A binder at this site has to cover exposed hydrophobic side chains while also satisfying the polar groups around them: backbone atoms, serine and threonine hydroxyls, and charges of both signs. The target is a cystatin domain-containing protein from Flammeovirga, and the binder is a helical minibinder of 89 residues. All structures and binding outcomes described here come from computational prediction, and none has been measured.

Target sequence: MLFSCDNSNKDTSKNQMEKQVPLVGGWSDSSITPEVKEAVNFIISTMDKPASLKEIISAKSQVVQGMNYEVIFSLEDNSVWTGKVYRDLKGNFTLSKPIEKKVD

Starting binder: SEREIERVFREFIRDLEEVEERYDEEDAEFFRNILRFLRELLELGRFRELDSERFLEDVLEEAESDRQRRDAERVMRRFIRLYRRALAQ

The predicted pose of the binder on its target:
Amino acid sequence: MLFSCDNSNKDTSKNQMEKQVPLVGGWSDSSITPEVKEAVNFIISTMDKPASLKEIISAKSQVVQGMNYEVIFSLEDNSVWTGKVYRDLKGNFTLSKPIEKKVD
Amino acid sequence: SEREIERVFREFIRDLEEVEERYDEEDAEFFRNILRFLRELLELGRFRELDSERFLEDVLEEAESDRQRRDAERVMRRFIRLYRRALAQ
Repeated sequence: MLFSCDNSNKDTSKNQMEKQVPLVGGWSDSSITPEVKEAVNFIISTMDKPASLKEIISAKSQVVQGMNYEVIFSLEDNSVWTGKVYRDLKGNFTLSKPIEKKVD
Repeated sequence: SEREIERVFREFIRDLEEVEERYDEEDAEFFRNILRFLRELLELGRFRELDSERFLEDVLEEAESDRQRRDAERVMRRFIRLYRRALAQ
């Protein structure tokens, strides 16, 4: 089945990640697993200033040789952020693209 | 069927746990990292999403010792046979 739409039109240019292996894993909604929490904490650790997580609003993940995560979360100052990270089979995280703050 | 795929996945996890137990803490980490990945897939119910041959190749590349590689390969090749059969049904 096709990854919907565009699959990610909202995310723009890179959304067309249909990416190298379209028949093996797609992006799916994820519950807030311990791994999703680790992904969000990693993203926060890359920020220029200290920040405290308020809430993980949503998560999606994609099975690759490891896992890709795309998360939306809010900080205690009520700002909302999106981030995309890769976790390899050794458990190491890498940012897949610069983090983005929702306007507000 | 979905139940058969889940059963194969759970058996694979158990087999890896048994292998992990035979290693010292430092060397067991290799298996622990793989188990965390598989347990997340199990928790999410995403049993059909592995490219099993690619997964095997990547795991064997990450192994740090011949013993790790041999143990992982044995367990994973059994899993791959069962997994492919379950997917075909």

The binder meets the target with helix 2, helix 3 and the loop between them. Mutations are always in the binder, and each step is built on the running best and compared with it.

## Step 1: F37Y

F37Y is predicted to strengthen binding to the target. In helix 2, F37 lies against target V63, G66, M67 and L89. Tyrosine keeps the contacts with G66 and L89 and adds a hydrogen bond to the backbone of target V64. The likely advantage is that its hydroxyl finds a polar partner while the ring still covers nonpolar surface. F37Y is carried forward.

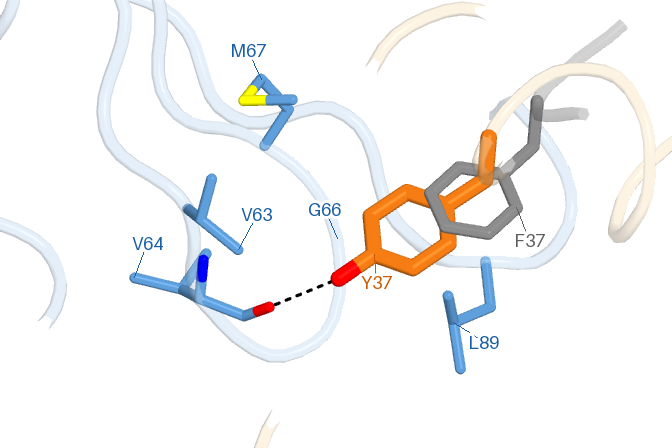
F37Y among target V63, V64, G66, M67 and L89, with the old side chain gray, the new one orange and target residues blue. These views use one predicted model apiece and draw its polar contacts as dashes; the text follows the consensus of the predictions, so the two can differ.

## Step 2: L41F and R46M

L41F with R46M is strongly unfavorable for predicted binding. Beforehand, L41 in helix 2 touches target V63, while R46 in the loop hydrogen-bonds to target S28 and S61, including the S61 backbone. The mutant cannot be placed reliably on the target, so its contacts are unknown. Lost hydrogen bonds, crowding by the larger ring, or both could be responsible. Neither mutation is kept.

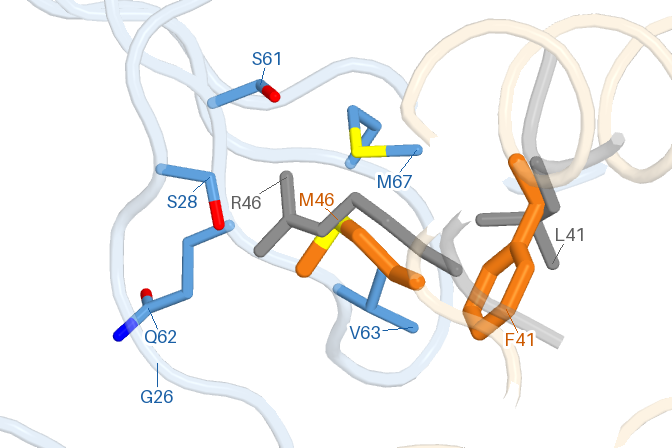
R46M and L41F with target G26, S28, S61, Q62, V63 and M67.

## Step 3: Y37L and F55M

Y37L with F55M seems to diminish modelled affinity. L37 touches target G66 and M67 but gives up the V64 hydrogen bond and the L89 contact. In helix 3, F55 rests on target L89 and makes a backbone hydrogen bond to target Q65, whereas M55 has no lasting partner. Both positions lose contacts, so the cost cannot be assigned to either. The running best stands.

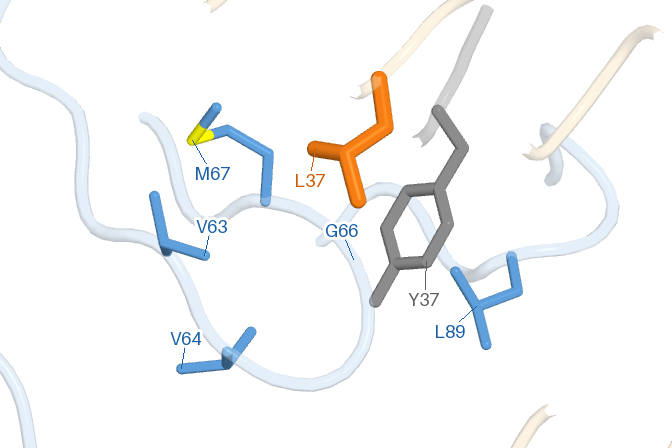
Y37L beside target V63, V64, G66, M67 and L89.

## Step 4: F55Y

F55Y weakens computed binding to the target. The ring still meets target L89, but the backbone hydrogen bond to target Q65 disappears, and binder E43 comes against target T33. Accommodating the extra hydroxyl may shift helix 3 relative to the target loop. F55Y is dropped.

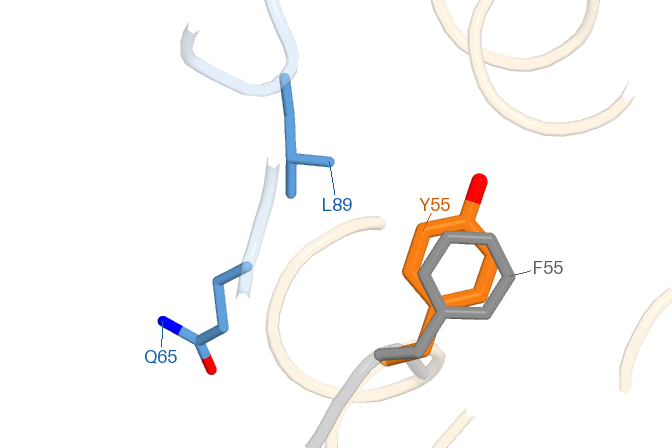
F55Y with target Q65 and L89.

## Step 5: R36W

R36W is predicted to be very unfavorable for binding. From helix 2, R36 forms salt bridges with target E35 and E38, although it also sits near the positive charge of target R87. Tryptophan only leans on E35, and binder E43 gains a contact with target T33. Pairing with the acidic side chains apparently matters much more than relief from the nearby like charge. R36 stays.

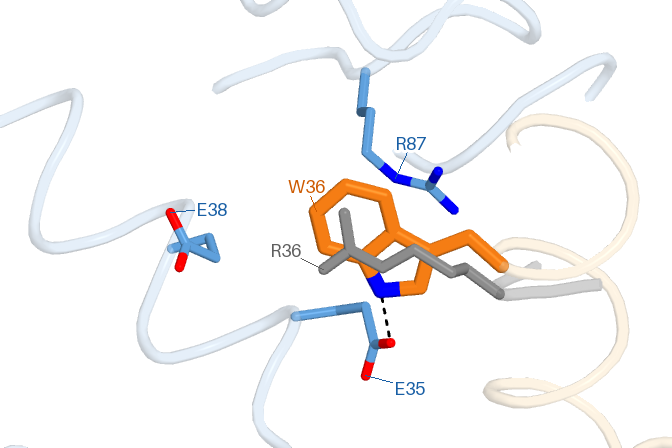
R36W with target E35, E38 and R87.

## Step 6: E62I

E62I seems to enhance affinity in the model. E62 in helix 3 has a salt bridge with target K90 in the starting design, but in the running best it merely lies against that residue. Isoleucine touches both K90 and target L89. A hydrophobic side chain plausibly suits the surface made by a leucine and the aliphatic stem of a lysine. E62I joins F37Y in the running best.

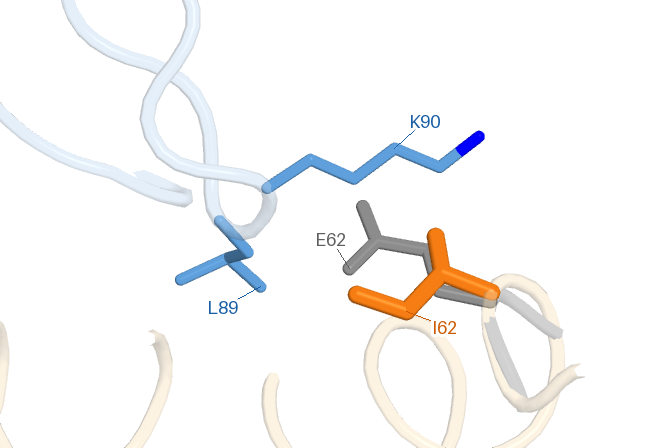
E62I near target L89 and K90, with the old binder laid onto the new pose.

## Step 7: Y37H and R54A

Y37H with R54A greatly weakens predicted binding. Histidine preserves the contacts with target G66 and L89 but makes no hydrogen bond to the V64 backbone, perhaps because its reach is shorter. In helix 3, R54 touches target Q65 and makes a backbone hydrogen bond to it, and A54 holds neither contact steadily. The effects are not separated here, and the pair is discarded.

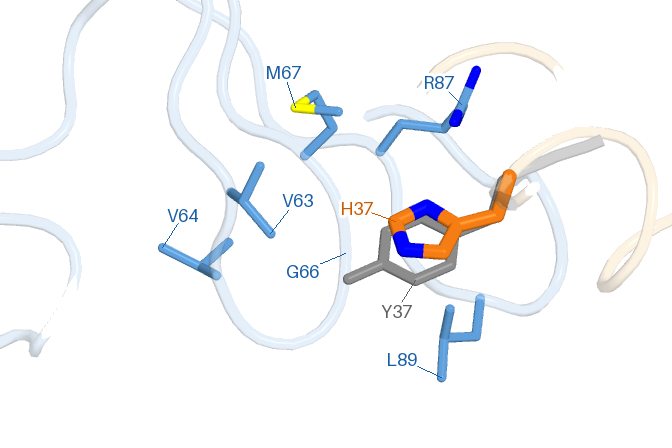
Y37H among target V63, V64, G66, M67, R87 and L89.

## Step 8: Y37L

Y37L alone is strongly unfavorable for modelled binding. Leucine touches only target M67, losing tyrosine's hold on V64, G66 and L89. Its neighbors rearrange too: binder L41 replaces binder E40 against M67, binder F55 leaves L89, and binder E49 gains a hydrogen bond to target S28. Taken with the phenylalanine and histidine variants, this suggests that the site rewards an aromatic ring together with a well-placed hydroxyl. Y37 is retained.

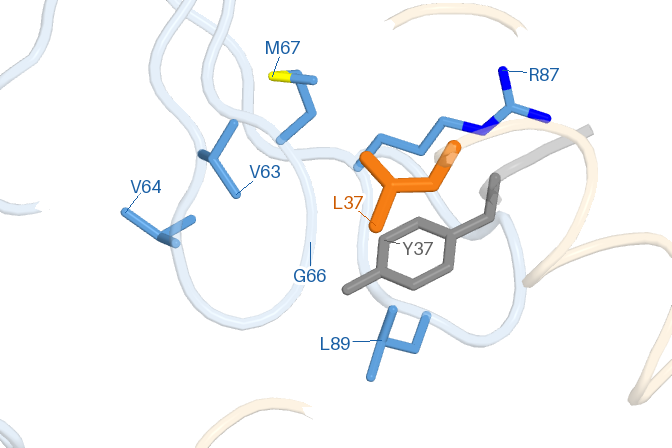
Y37L with target V63, V64, G66, M67, R87 and L89.

## Step 9: R46V

R46V appears to diminish computed affinity. In the running best, R46 hydrogen-bonds to the backbone of target G26 and to both the backbone and side chain of target S61. Valine cannot make these side-chain bonds and settles on target V63 instead. That contact, even with a new hydrogen bond from binder Y37 to the target G66 backbone, does not seem to compensate. R46V is not kept.

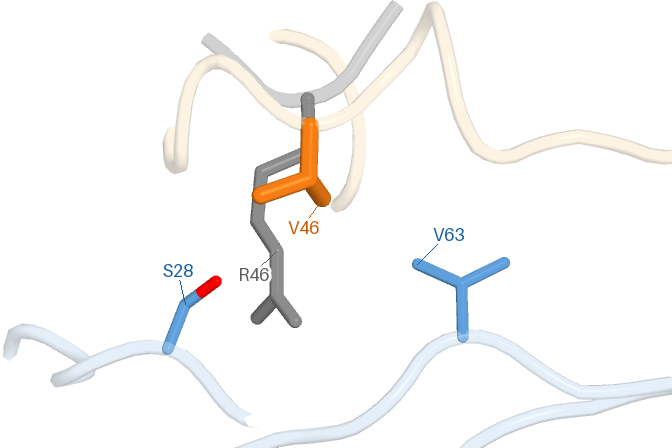
R46V near target S28 and V63, with the old binder superposed on the new pose.

## Step 10: E49Y

E49Y is expected to weaken binding to the target. This loop position touches target V63 as either glutamate or tyrosine, and the only other difference is that binder R46 gains a packing contact with target S61. The contacts do not explain the decline. E49 stays.

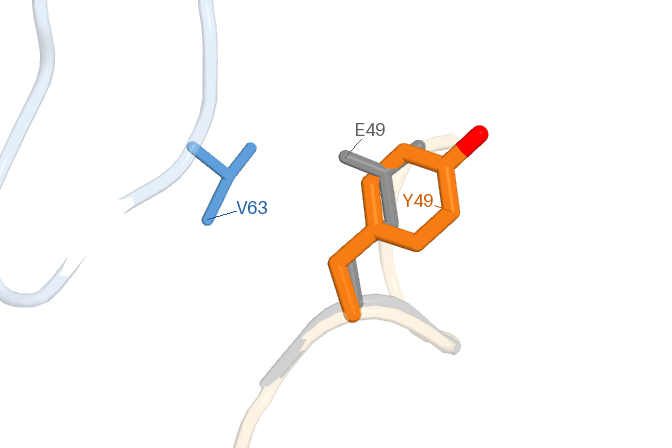
E49Y beside target V63, with the old binder laid onto the new pose.

## Step 11: R54L

R54L is roughly neutral for predicted binding. Leucine no longer lies against target Q65, but the backbone hydrogen bond to that residue survives. The arginine's charge and length therefore seem to contribute little at this position. With no clear gain, the running best is unchanged.

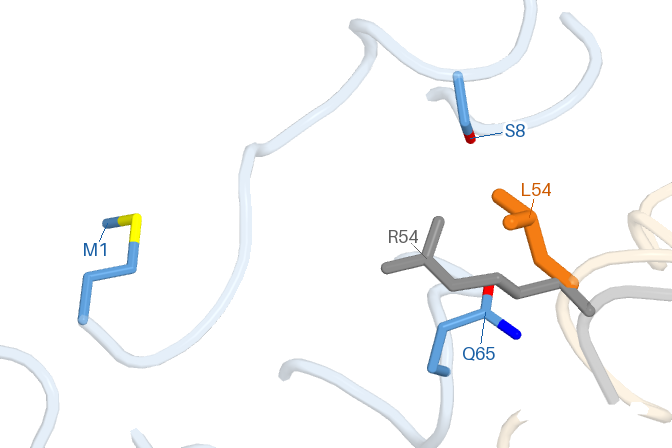
R54L with target M1, S8 and Q65.

## Step 12: R46F

R46F seems to diminish modelled affinity sharply. The ring lies on target S28 and V63, and the hydrogen bonds to target G26 and S61 are gone. The loss is larger than with valine, possibly because a rigid, bulky ring covers polar groups that it cannot satisfy. R46F is set aside.

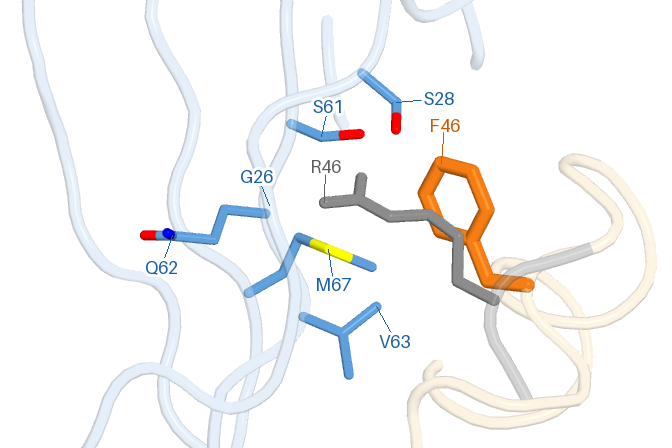
R46F among target G26, S28, S61, Q62, V63 and M67.

## Step 13: R46L

R46L weakens predicted binding to the target. Like valine, leucine trades the hydrogen bonds with target G26 and S61 for contact with target V63, while binder Y37 picks up a bond to the target G66 backbone. The repeated pattern points to missing polar contacts as a cost shared by these hydrophobic replacements. R46 remains.

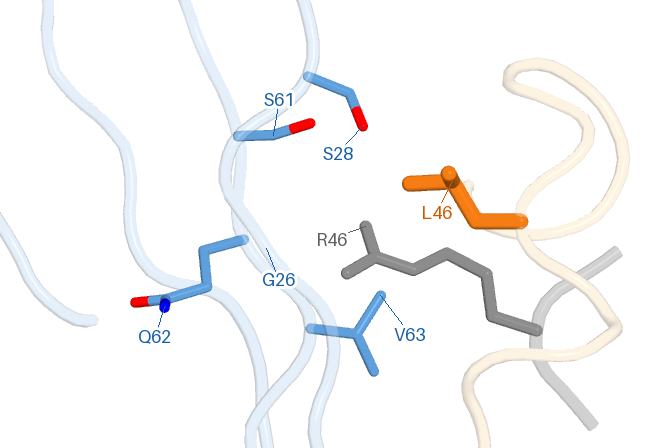
R46L with target G26, S28, S61, Q62 and V63.

## Step 14: R54A and F55V

R54A with F55V is computed to be favorable for binding. A54 still touches target Q65, though without the backbone hydrogen bond, and position 55 moves from target L89 to Q65. Smaller side chains may let helix 3 sit more comfortably against this glutamine, while binder Y37 and I62 continue to cover L89. Neither mutation is tested alone, so the gain belongs to the pair. Both are carried forward.

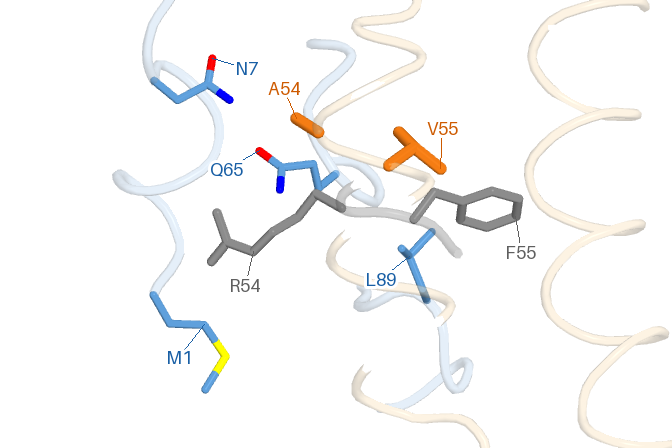
R54A and F55V with target M1, N7, Q65 and L89.

## Step 15: I34L and Y83L

I34L with Y83L seems to leave predicted affinity about intact. Position 34 in helix 2 only grazes target L89 with either side chain, and position 83 in helix 4 has no persistent target contact before or after. Binder R46 regains a hydrogen bond to the target G26 backbone, without evident benefit. The result fits positions peripheral to the interface, and the pair is not adopted.

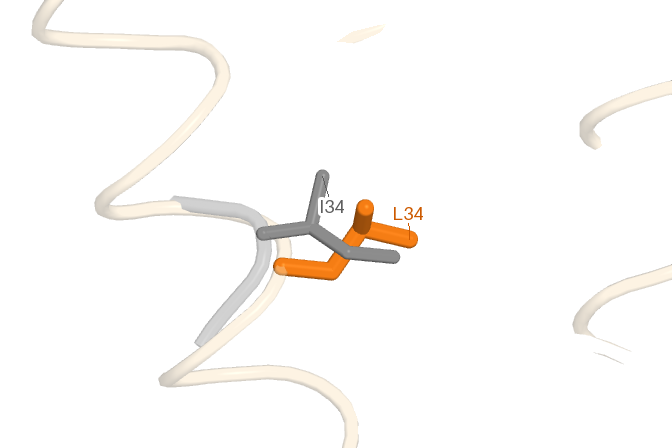
I34L, with no target residue near enough to be drawn.

## Step 16: R46Q and L87T

R46Q with L87T weakens binding in the model. Glutamine keeps a hydrogen bond to target S61 and the contact with target V63, but loses arginine's bond to the S61 backbone and its contact with target S28. In helix 4, binder L87 just brushes target Q20 and V21, and T87 has no stable contact. The shorter side chain at 46 is the likelier cause, although this step does not isolate it. Neither mutation is kept.

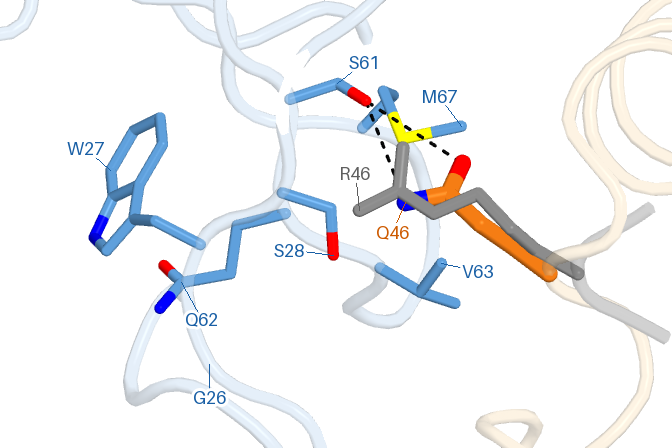
R46Q among target G26, W27, S28, S61, Q62, V63 and M67.

## The final design

The best design overall comes from step 14 and carries F37Y, R54A, F55V and E62I. Its predicted binding is far better than that of the starting design, and its interface is modelled with confidence.

Final binder: SEREIERVFREFIRDLEEVEERYDEEDAEFFRNILRYLRELLELGRFRELDSEAVLEDVLEIAESDRQRRDAERVMRRFIRLYRRALAQ

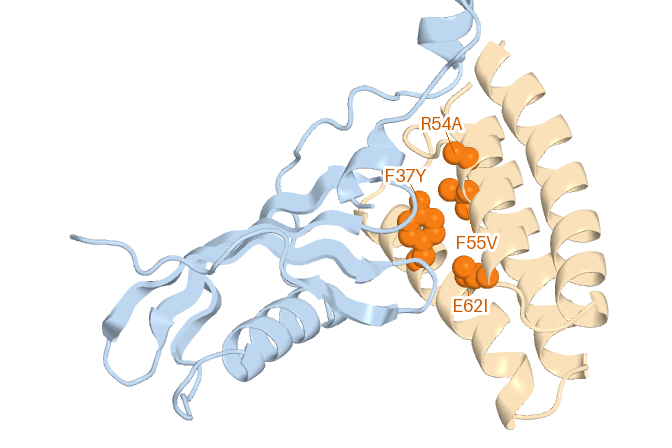
The whole final complex, with the target pale blue, the binder pale orange and the side chains that differ from the start as orange spheres.

## What the target wants

The predictions favor a binder that combines nonpolar cover with specific polar anchors. Binder position 37 does best as tyrosine, with its ring on target G66 and L89 and a hydrogen bond to the V64 backbone. Position 46 does best as arginine, a long donor that reaches both the side chain and backbone of target S61. Arginine is also favored at 36, facing target E35 and E38, though only tryptophan is compared with it.

Along helix 3, the predictions prefer hydrophobic isoleucine at 62 against target L89 and K90, and the small pair A54 and V55 against target Q65. Binder N33, E40 and D58 add hydrogen bonds to the target (the K90 backbone, T33 and Y69, and Q65, respectively), but they are never mutated, so their importance is untested.

The changes to avoid, by these predictions, are those that trade a polar anchor for hydrophobic contact: tryptophan at 36, leucine at 37, and valine, leucine or phenylalanine at 46. Tyrosine is also disfavored at 49 and 55, where its hydroxyl finds no partner on the target.